# Nanobody mutations against a rhodanese domain-containing protein

The target is a rhodanese domain-containing protein from Actinopterygii.

Target sequence: CAKSDKDNISYEDLQVLLKENQNLVLVDVRSKGEVDNGHIPGSINIPLDTVESAFKLPPEDFKSKYGKTKPEKDSQDLVFHCQMGRRGETATKQARQLGYSKARNYAGGYMEWSKKQNK

Starting nanobody, numbered sequentially along the chain: QVQLQESGGGLVQAGGSLRLSCAASGQTDSIDSMGWFRQAPGKEREFVALILRFSSFTYYADSVQGRFTISRDNAETTVYLQMNSLKPEDTAVYYCAAYVDDEGFDPNRADYWGQGTQVTVSS

Folding the sequences together gives this model.
């Protein structure tokens, strides 16, 4: 198995971060249409094909465009997700290549989130 | 492309158990999730269970929740459906399904389907 669990965050840990960590930057890399049909409250939408350019923006431009303070390169509070994990894993790898070495993927994605919120 | 091969179907008495297997081959690195559907005679194919590739999350139709368990072999692209406490209404052809494109995800629109395996539950 080549998969790494160190780059992932669980549903339970994400819930804790959403509730208790004001520095969390949760990035939904799905398309705008997908996000319009439902999303994790508190997330910002940066579709996958724009992630690289978004994280190259100056901090003031990032905050103006997305409403969140741009994370520092060593931040532990940067999390990506998509619907089922693949796009989020891609975005996480891209962010790590840009120097965000602690970025993580919420691999269960909106699929897991939406199902668990209905219980 | 991806090929799916089911096995493990058969005849079982009500209250019994069966374990279905689905082996994926071909370009399996493209698979984002796998699942099971079933189709009884004269009815539409219906969702049974789903498992994600990138996490351990599983999801079940209400009619099988608590009785069926989907799982996978992490070292291989094989998915299993453990069916316990079987009822005559579980009688159907069971299909393995694979999803390779998660944008615009719709559980009823899998990208690849197996040929199906018959499960018959007698009273």
């Amino acid at each position: 198995c080549a998969k790494s669990d160190k780059d992932n965050i669980s549903y339970e840990d994400l819930q804790v971060l959403l509730k208790e960590n004001q520095n969390l930057v949760l990035v939904d890399v799905r398309s705008k249409g997908e996000v319009d049909n439902g999303h994790i409250p508190g997330s910002i939408n940066i579709p996958l094909d724009t992630v690289e350019s978004a994280f190259k923006l100056p901090p003031e431009d990032f905050k103006s465009k997305y409403g969140k303070t741009k994370p520092e390169k060593d931040s532990q509070d940067l999390v990506f997700h998509c619907q089922m994990g693949r796009r989020g894993e891609t975005a996480t790898k891209q962010a790590r290549q840009l120097g965000y070495s602690k970025a993580r993927n919420y691999a269960g994605g909106y699929m897991e989130w939406s199902k668990k919120q209905n219980k | 492309q991806v090929q799916l091969q089911e096995s493990g179907g058969g005849l079982v008495q009500a209250g019994g158990s069966l374990r279905l297997s689905c082996a994926a081959s071909g370009q399996t690195d493209s698979i984002d999730s796998m699942g099971w559907f079933r189709q009884a005679p004269g009815k539409e194919r219906e969702f049974v269970a789903l498992i994600l590739r990138f996490s351990s999350f599983t999801y079940y139709a209400d009619s099988v929740q608590g009785r069926f368990t989907i799982s996978r072999d992490n070292a291989e692209t094989t998915v299993y459906l453990q069916m316990n406490s079987l009822k005559p209404e579980d009688t159907a052809v069971y299909y393995c399904a694979a999803y390779v494109d998660d944008e615009g995800f719709d559980p009823n629109r899998a990208d690849y389907w197996g040929q199906g395996t018959q499960v018959t539950v007698s009273s």

All structures and binding effects here are computed, and none is measured.

## Candidate 1: L52F/D102E

In the starting nanobody, the first baseline, L52 (CDR2) rests on target M84 and G108. D102 (CDR3) packs on target M84, hydrogen-bonds to its backbone and forms a salt bridge with R87.

With L52F/D102E installed, the nanobody is predicted to be a roughly equivalent binder, and the baseline stays. F52 also reaches target M111, while binder F57 loses that contact. E102 adds target C82, Q83 and the G85 backbone. Gains and losses may cancel.

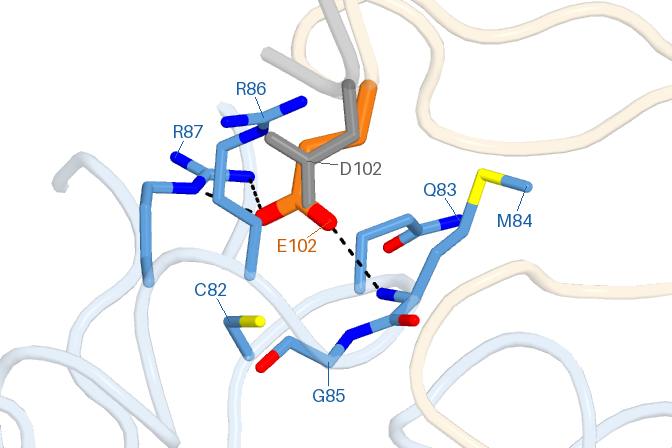
D102E beside target C82 to R87, with the old side chain gray, the new one orange and target residues blue. In every panel, a dashed line is a polar contact in that particular model; some don't hold up in repeat predictions, and the text doesn't count them.

## Candidate 2: D32Q/S55Y

Binder D32 (CDR1) forms a salt bridge with target R86, and S55 (CDR2) sits against target A107.

With D32Q/S55Y, predicted binding comes out far weaker than the baseline's, so both are dropped. No reliable complex emerges. Glutamine cannot supply the charge that pairs with arginine, and tyrosine may crowd a site that suits serine.

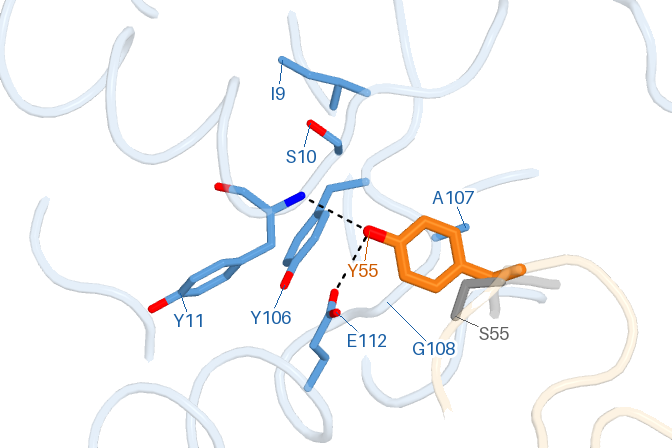
S55Y with nearby target residues, including Y106, A107 and G108.

## Candidate 3: D29R/S33R

In CDR1, D29 hydrogen-bonds through its backbone to target R86, and S33 grazes target M84.

With D29R/S33R, affinity will probably fall sharply, and the baseline stands. The placement of the nanobody is uncertain. Adding positive charge to a loop that holds an arginine is a plausible cause.

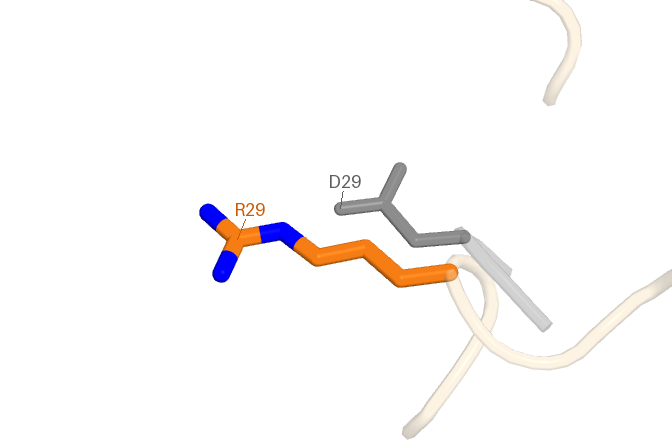
D29R, with no target residue close enough to be drawn.

## Candidate 4: L52S/D102Q

Binder L52 covers target M84 and G108, while D102 pairs with target R87.

The L52S/D102Q variant will presumably bind far more weakly than the baseline, and is set aside. Its binding mode is unresolved. Serine offers little hydrophobic surface and glutamine no charge, so either could be responsible.

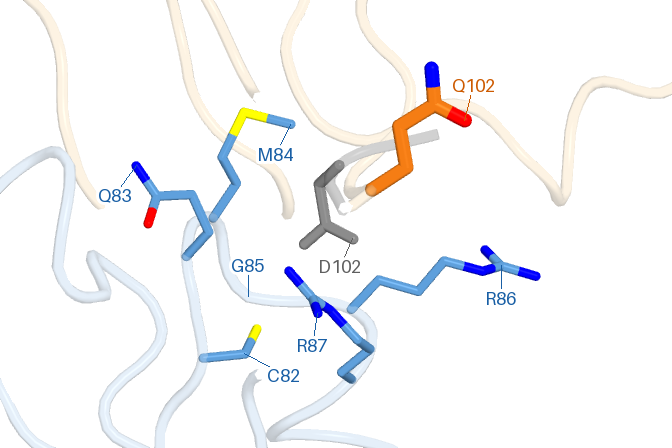
D102Q beside target C82 to R87.

## Candidate 5: F54E/S55T

In CDR2, F54 lies across target G85, R86 and E89, and S55 touches target A107.

After F54E/S55T, the nanobody is expected to hold the target far more loosely, so neither is kept. The model finds no convincing arrangement. Glutamate removes a flat packing surface and may repel target E89, although threonine's added branch could also interfere.

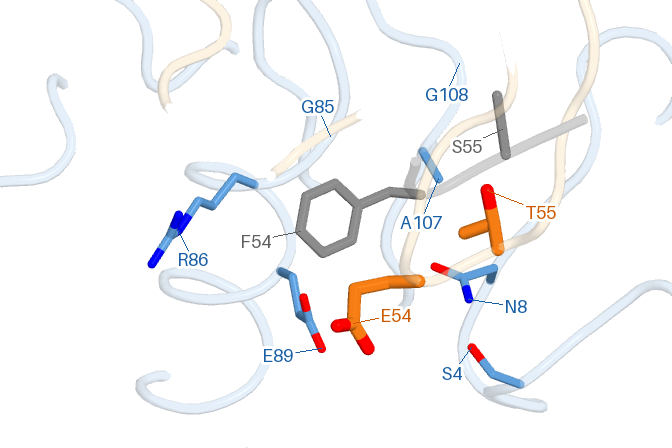
F54E/S55T near target G85, R86, E89 and A107.

## Candidate 6: S56D/D102E

Binder S56 (CDR2) has no persistent target contact. D102 engages target M84 and R87.

The S56D/D102E mutant is predicted to be affinity-enhancing and becomes the baseline. E102 keeps the salt bridge, packs along target C82, Q83, M84 and R87, and hydrogen-bonds to the M84 and G85 backbones. Binder E103 gains a hydrogen bond to target S31.

Glutamate's extra methylene plausibly lets the carboxylate reach more backbone NH groups, while D56 makes no lasting contact. Still, D102E gave no net gain alongside L52F, so the credit stays with the pair.

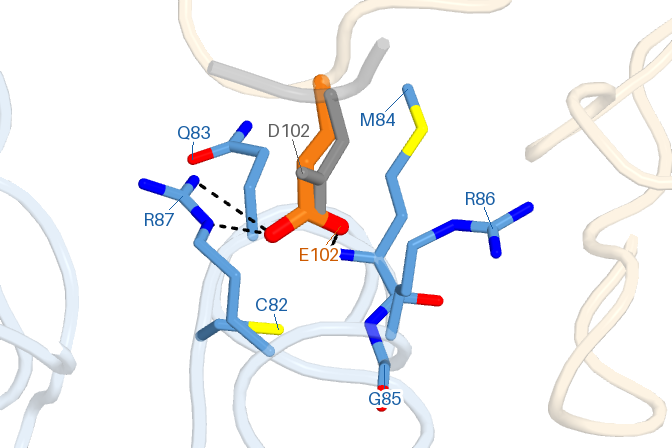
D102E against the target loop spanning C82 to R87.

## Candidate 7: E103S/P107L

In CDR3, E103 hydrogen-bonds to target S31 but also presses against the like-charged target E34. P107 has no stable target contact.

With E103S/P107L installed, the nanobody is predicted to be a superior binder, and this is the new baseline. S103 only brushes target E34 and R87, and L107 stays off the interface. Relief of acid-acid repulsion may outweigh the lost hydrogen bond, though replacing proline could also change how the loop sits.

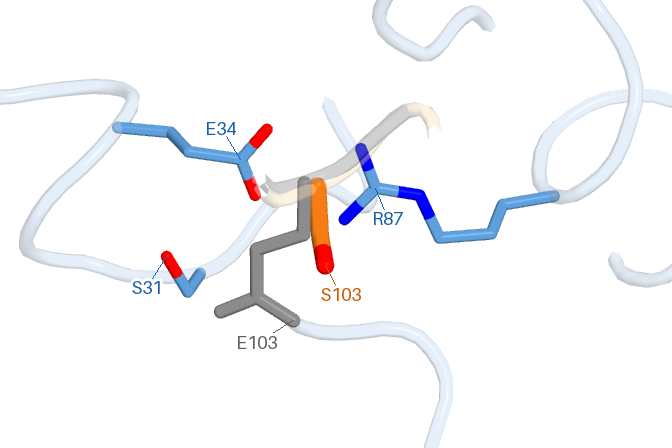
E103S near target S31, E34 and R87.

## Candidate 8: F57W/Y59I

In CDR2, F57 lies on the target helix carrying M111, E112, K115 and K116. Y59 leans on target K115.

With F57W/Y59I, computed binding comes out weaker, so the baseline is unchanged. W57 keeps the same partners, but I59 touches target M111 instead of K115, and binder S33 loses target M84. Tyrosine may cover the lysine's aliphatic stem better, or tryptophan may fit less well.

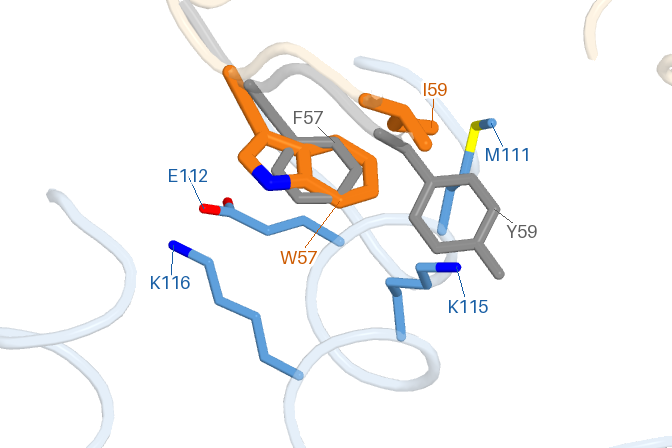
F57W/Y59I against target M111, E112, K115 and K116.

## Candidate 9: L50K/F57V

Binder L50 (CDR2) contacts target M111, and F57 spans target M111, E112, K115 and K116.

With L50K/F57V, affinity will probably drop steeply, and the pair is discarded. No dependable complex is obtained. Lysine would put a charge against a hydrophobic methionine, and valine is probably too short to replace the ring.

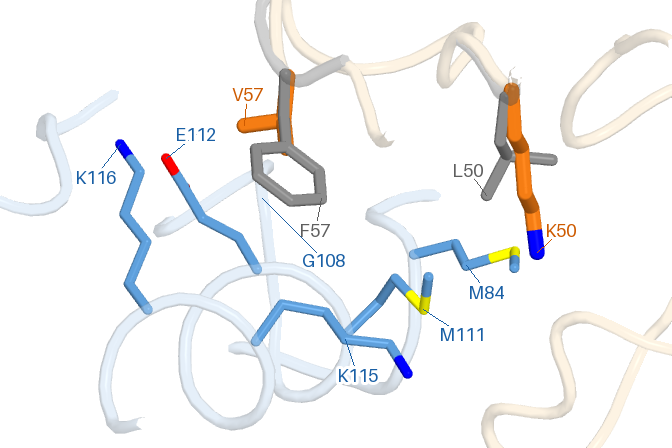
L50K/F57V laid onto the earlier design's pose, near target M84, M111 and K115.

## Candidate 10: S30W/F57Y

Binder S30 (CDR1) hydrogen-bonds through its backbone to target R86. F57 packs on the target's M111 helix.

The S30W/F57Y variant will presumably bind on par with the baseline, which is retained. W30 preserves the hydrogen bond, as expected when the main chain makes it. Y57 loses target K115 but still covers M111, E112 and K116, suggesting that a similar ring can do the job.

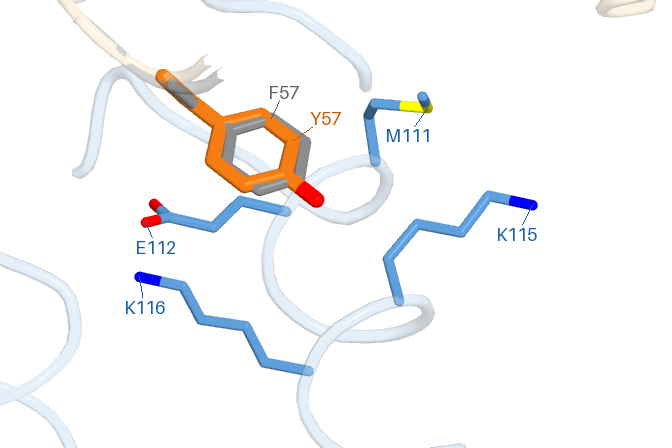
F57Y beside target M111, E112, K115 and K116.

## Candidate 11: E102F/F105E

In CDR3, E102 binds target R87 and the M84 and G85 backbones. F105 rests on target M84 and M111.

After E102F/F105E, the modelled hold on the target is far looser, and both are dropped. F102 takes over the two methionines but cannot make glutamate's polar bonds, while E105 only skims the surface. The acid and the ring appear not to be interchangeable between these sites.

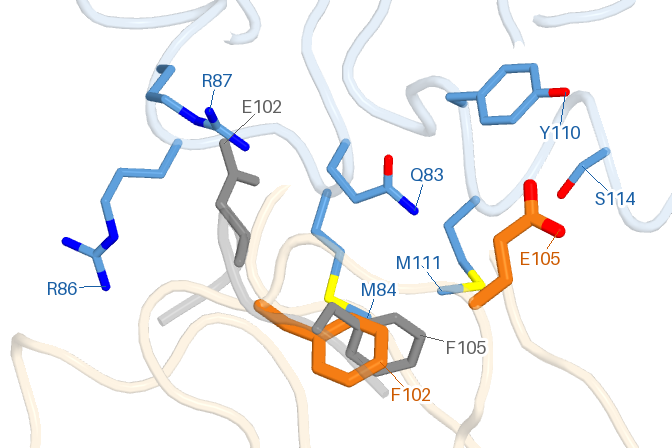
E102F/F105E near target Q83, M84, R87 and M111.

## Candidate 12: R53K/S103R

Binder R53 (CDR2) sits close to the like-charged target R86. S103 lightly touches target E34 and R87.

The R53K/S103R mutant is predicted to be about affinity-neutral and is not adopted. K53 keeps the positive charge near target R86, and binder D32 loses its packing there. R103 packs on target R87, where repulsion may offset the added contact.

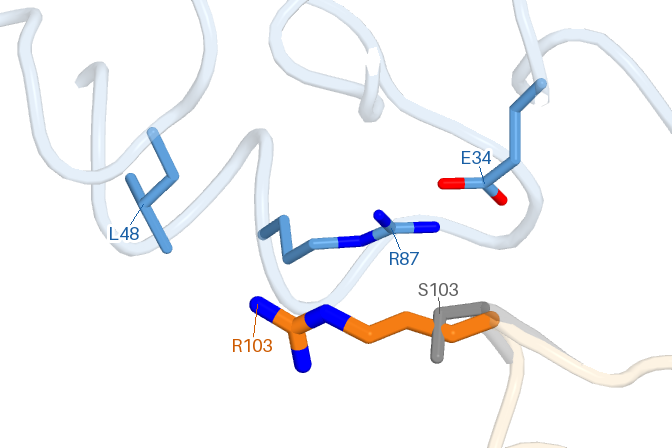
S103R near target E34, L48 and R87.

## Candidate 13: F57G/E102D

Binder F57 covers the target's M111 helix, and E102 lines the target loop from C82 to R87.

With F57G/E102D installed, the nanobody is predicted to be a far inferior binder, so the baseline holds. G57 makes no steady contact. D102 keeps the salt bridge but loses target C82, Q83 and G85. Since the starting design accommodates aspartate here, the missing ring is the likelier main cause, though it is not isolated.

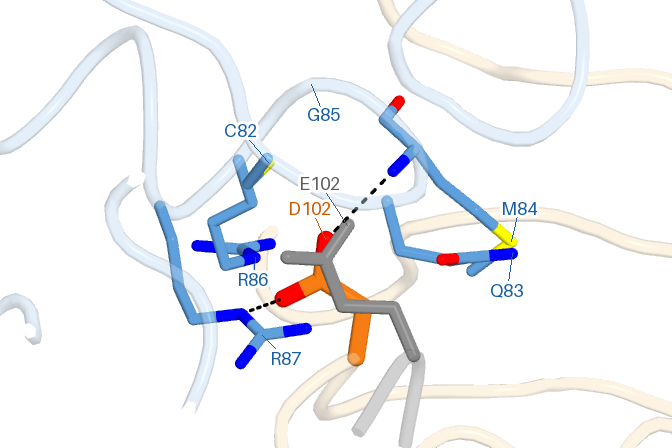
E102D beside target C82 to R87.

## Candidate 14: L52E/F57W

Binder L52 lies on target M84 and G108, and F57 on the target's M111 helix.

With L52E/F57W, predicted binding comes out far weaker, and neither is carried forward. The nanobody shifts: E52 forms a salt bridge with target R86, and W57 moves to target M84, G85 and A107. Binder S30 and E102 each lose a hydrogen bond. The new ion pair apparently cannot make up for the displaced interface.

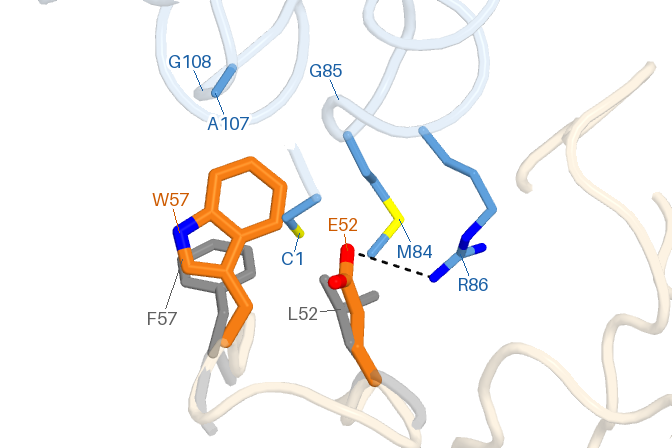
L52E/F57W near target M84, G85, R86 and A107, with the old binder laid onto the new pose.

## Candidate 15: F54N/F105Y

Binder F54 covers target G85, R86 and E89, while F105 contacts target M84 and M111.

With F54N/F105Y, affinity will probably decrease greatly, leaving the baseline in place. The pose changes, with N54 retaining only target G85 and Y105 moving to target E34. Binder S30 and I31 lose their backbone bonds to target R86. Asparagine may be too small, and tyrosine's hydroxyl may be unwelcome among the methionines.

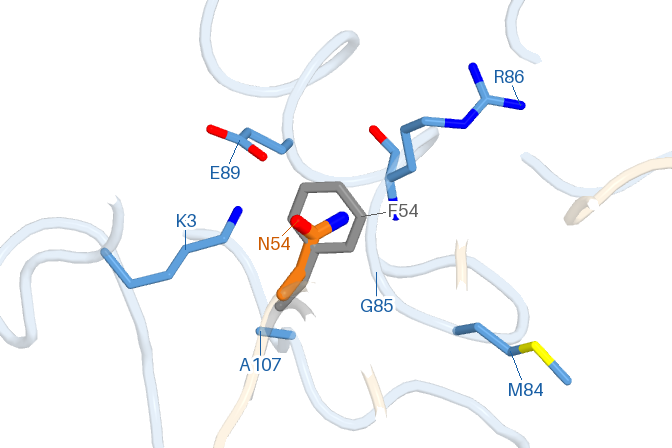
F54N near target M84, G85, R86 and E89.

## Candidate 16: R53L/F57M

Binder R53 lies near target R86, and F57 packs along the target's M111 helix.

The R53L/F57M variant will presumably bind far more weakly, and is not kept. L53 makes no lasting contact, M57 touches only target E112, and binder L52 loses target G108. Any relief of repulsion seems outweighed, perhaps because flexible methionine cannot match a broad ring.

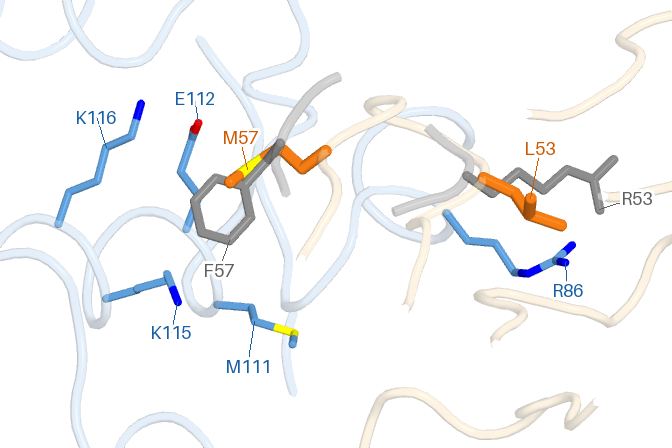
R53L/F57M near target R86, M111, E112, K115 and K116.

## The final design

Candidate 7 is the best overall, carrying S56D/D102E/E103S/P107L. It is predicted to bind far better than the start, with a confidently modelled interface.

Final sequence: QVQLQESGGGLVQAGGSLRLSCAASGQTDSIDSMGWFRQAPGKEREFVALILRFSDFTYYADSVQGRFTISRDNAETTVYLQMNSLKPEDTAVYYCAAYVDESGFDLNRADYWGQGTQVTVSS

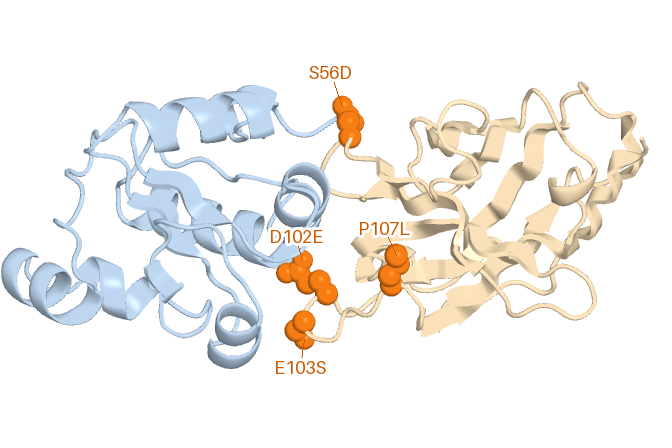
The whole final complex, with the target pale blue, the binder pale orange and side chains that differ from the start as orange spheres.

## What this target wants

Every mutation was tested in a pair, so preferences at single positions are inferences.

At the target's C82 to R87 loop, the predictions favor acidic partners. Binder E102 pairs with target R87 and reaches the loop backbone. Binder D32 pairs with target R86, supported by backbone hydrogen bonds from binder residues 29 to 31.

Around target M84 and M111, they favor hydrophobic side chains: binder L50, L52 and F105. They also favor aromatic rings at binder 54, over target G85 and R86, and at binder 57, on the M111 helix, with Y59 covering target K115. Binder 103 does well as a small neutral residue near target E34, while position 30 tolerates bulk.

The predictions argue against removing the acids at binder 32 and 102, adding arginines to CDR1, placing charges on the methionine patch, or replacing the rings at 54 and 57 with nonaromatic side chains.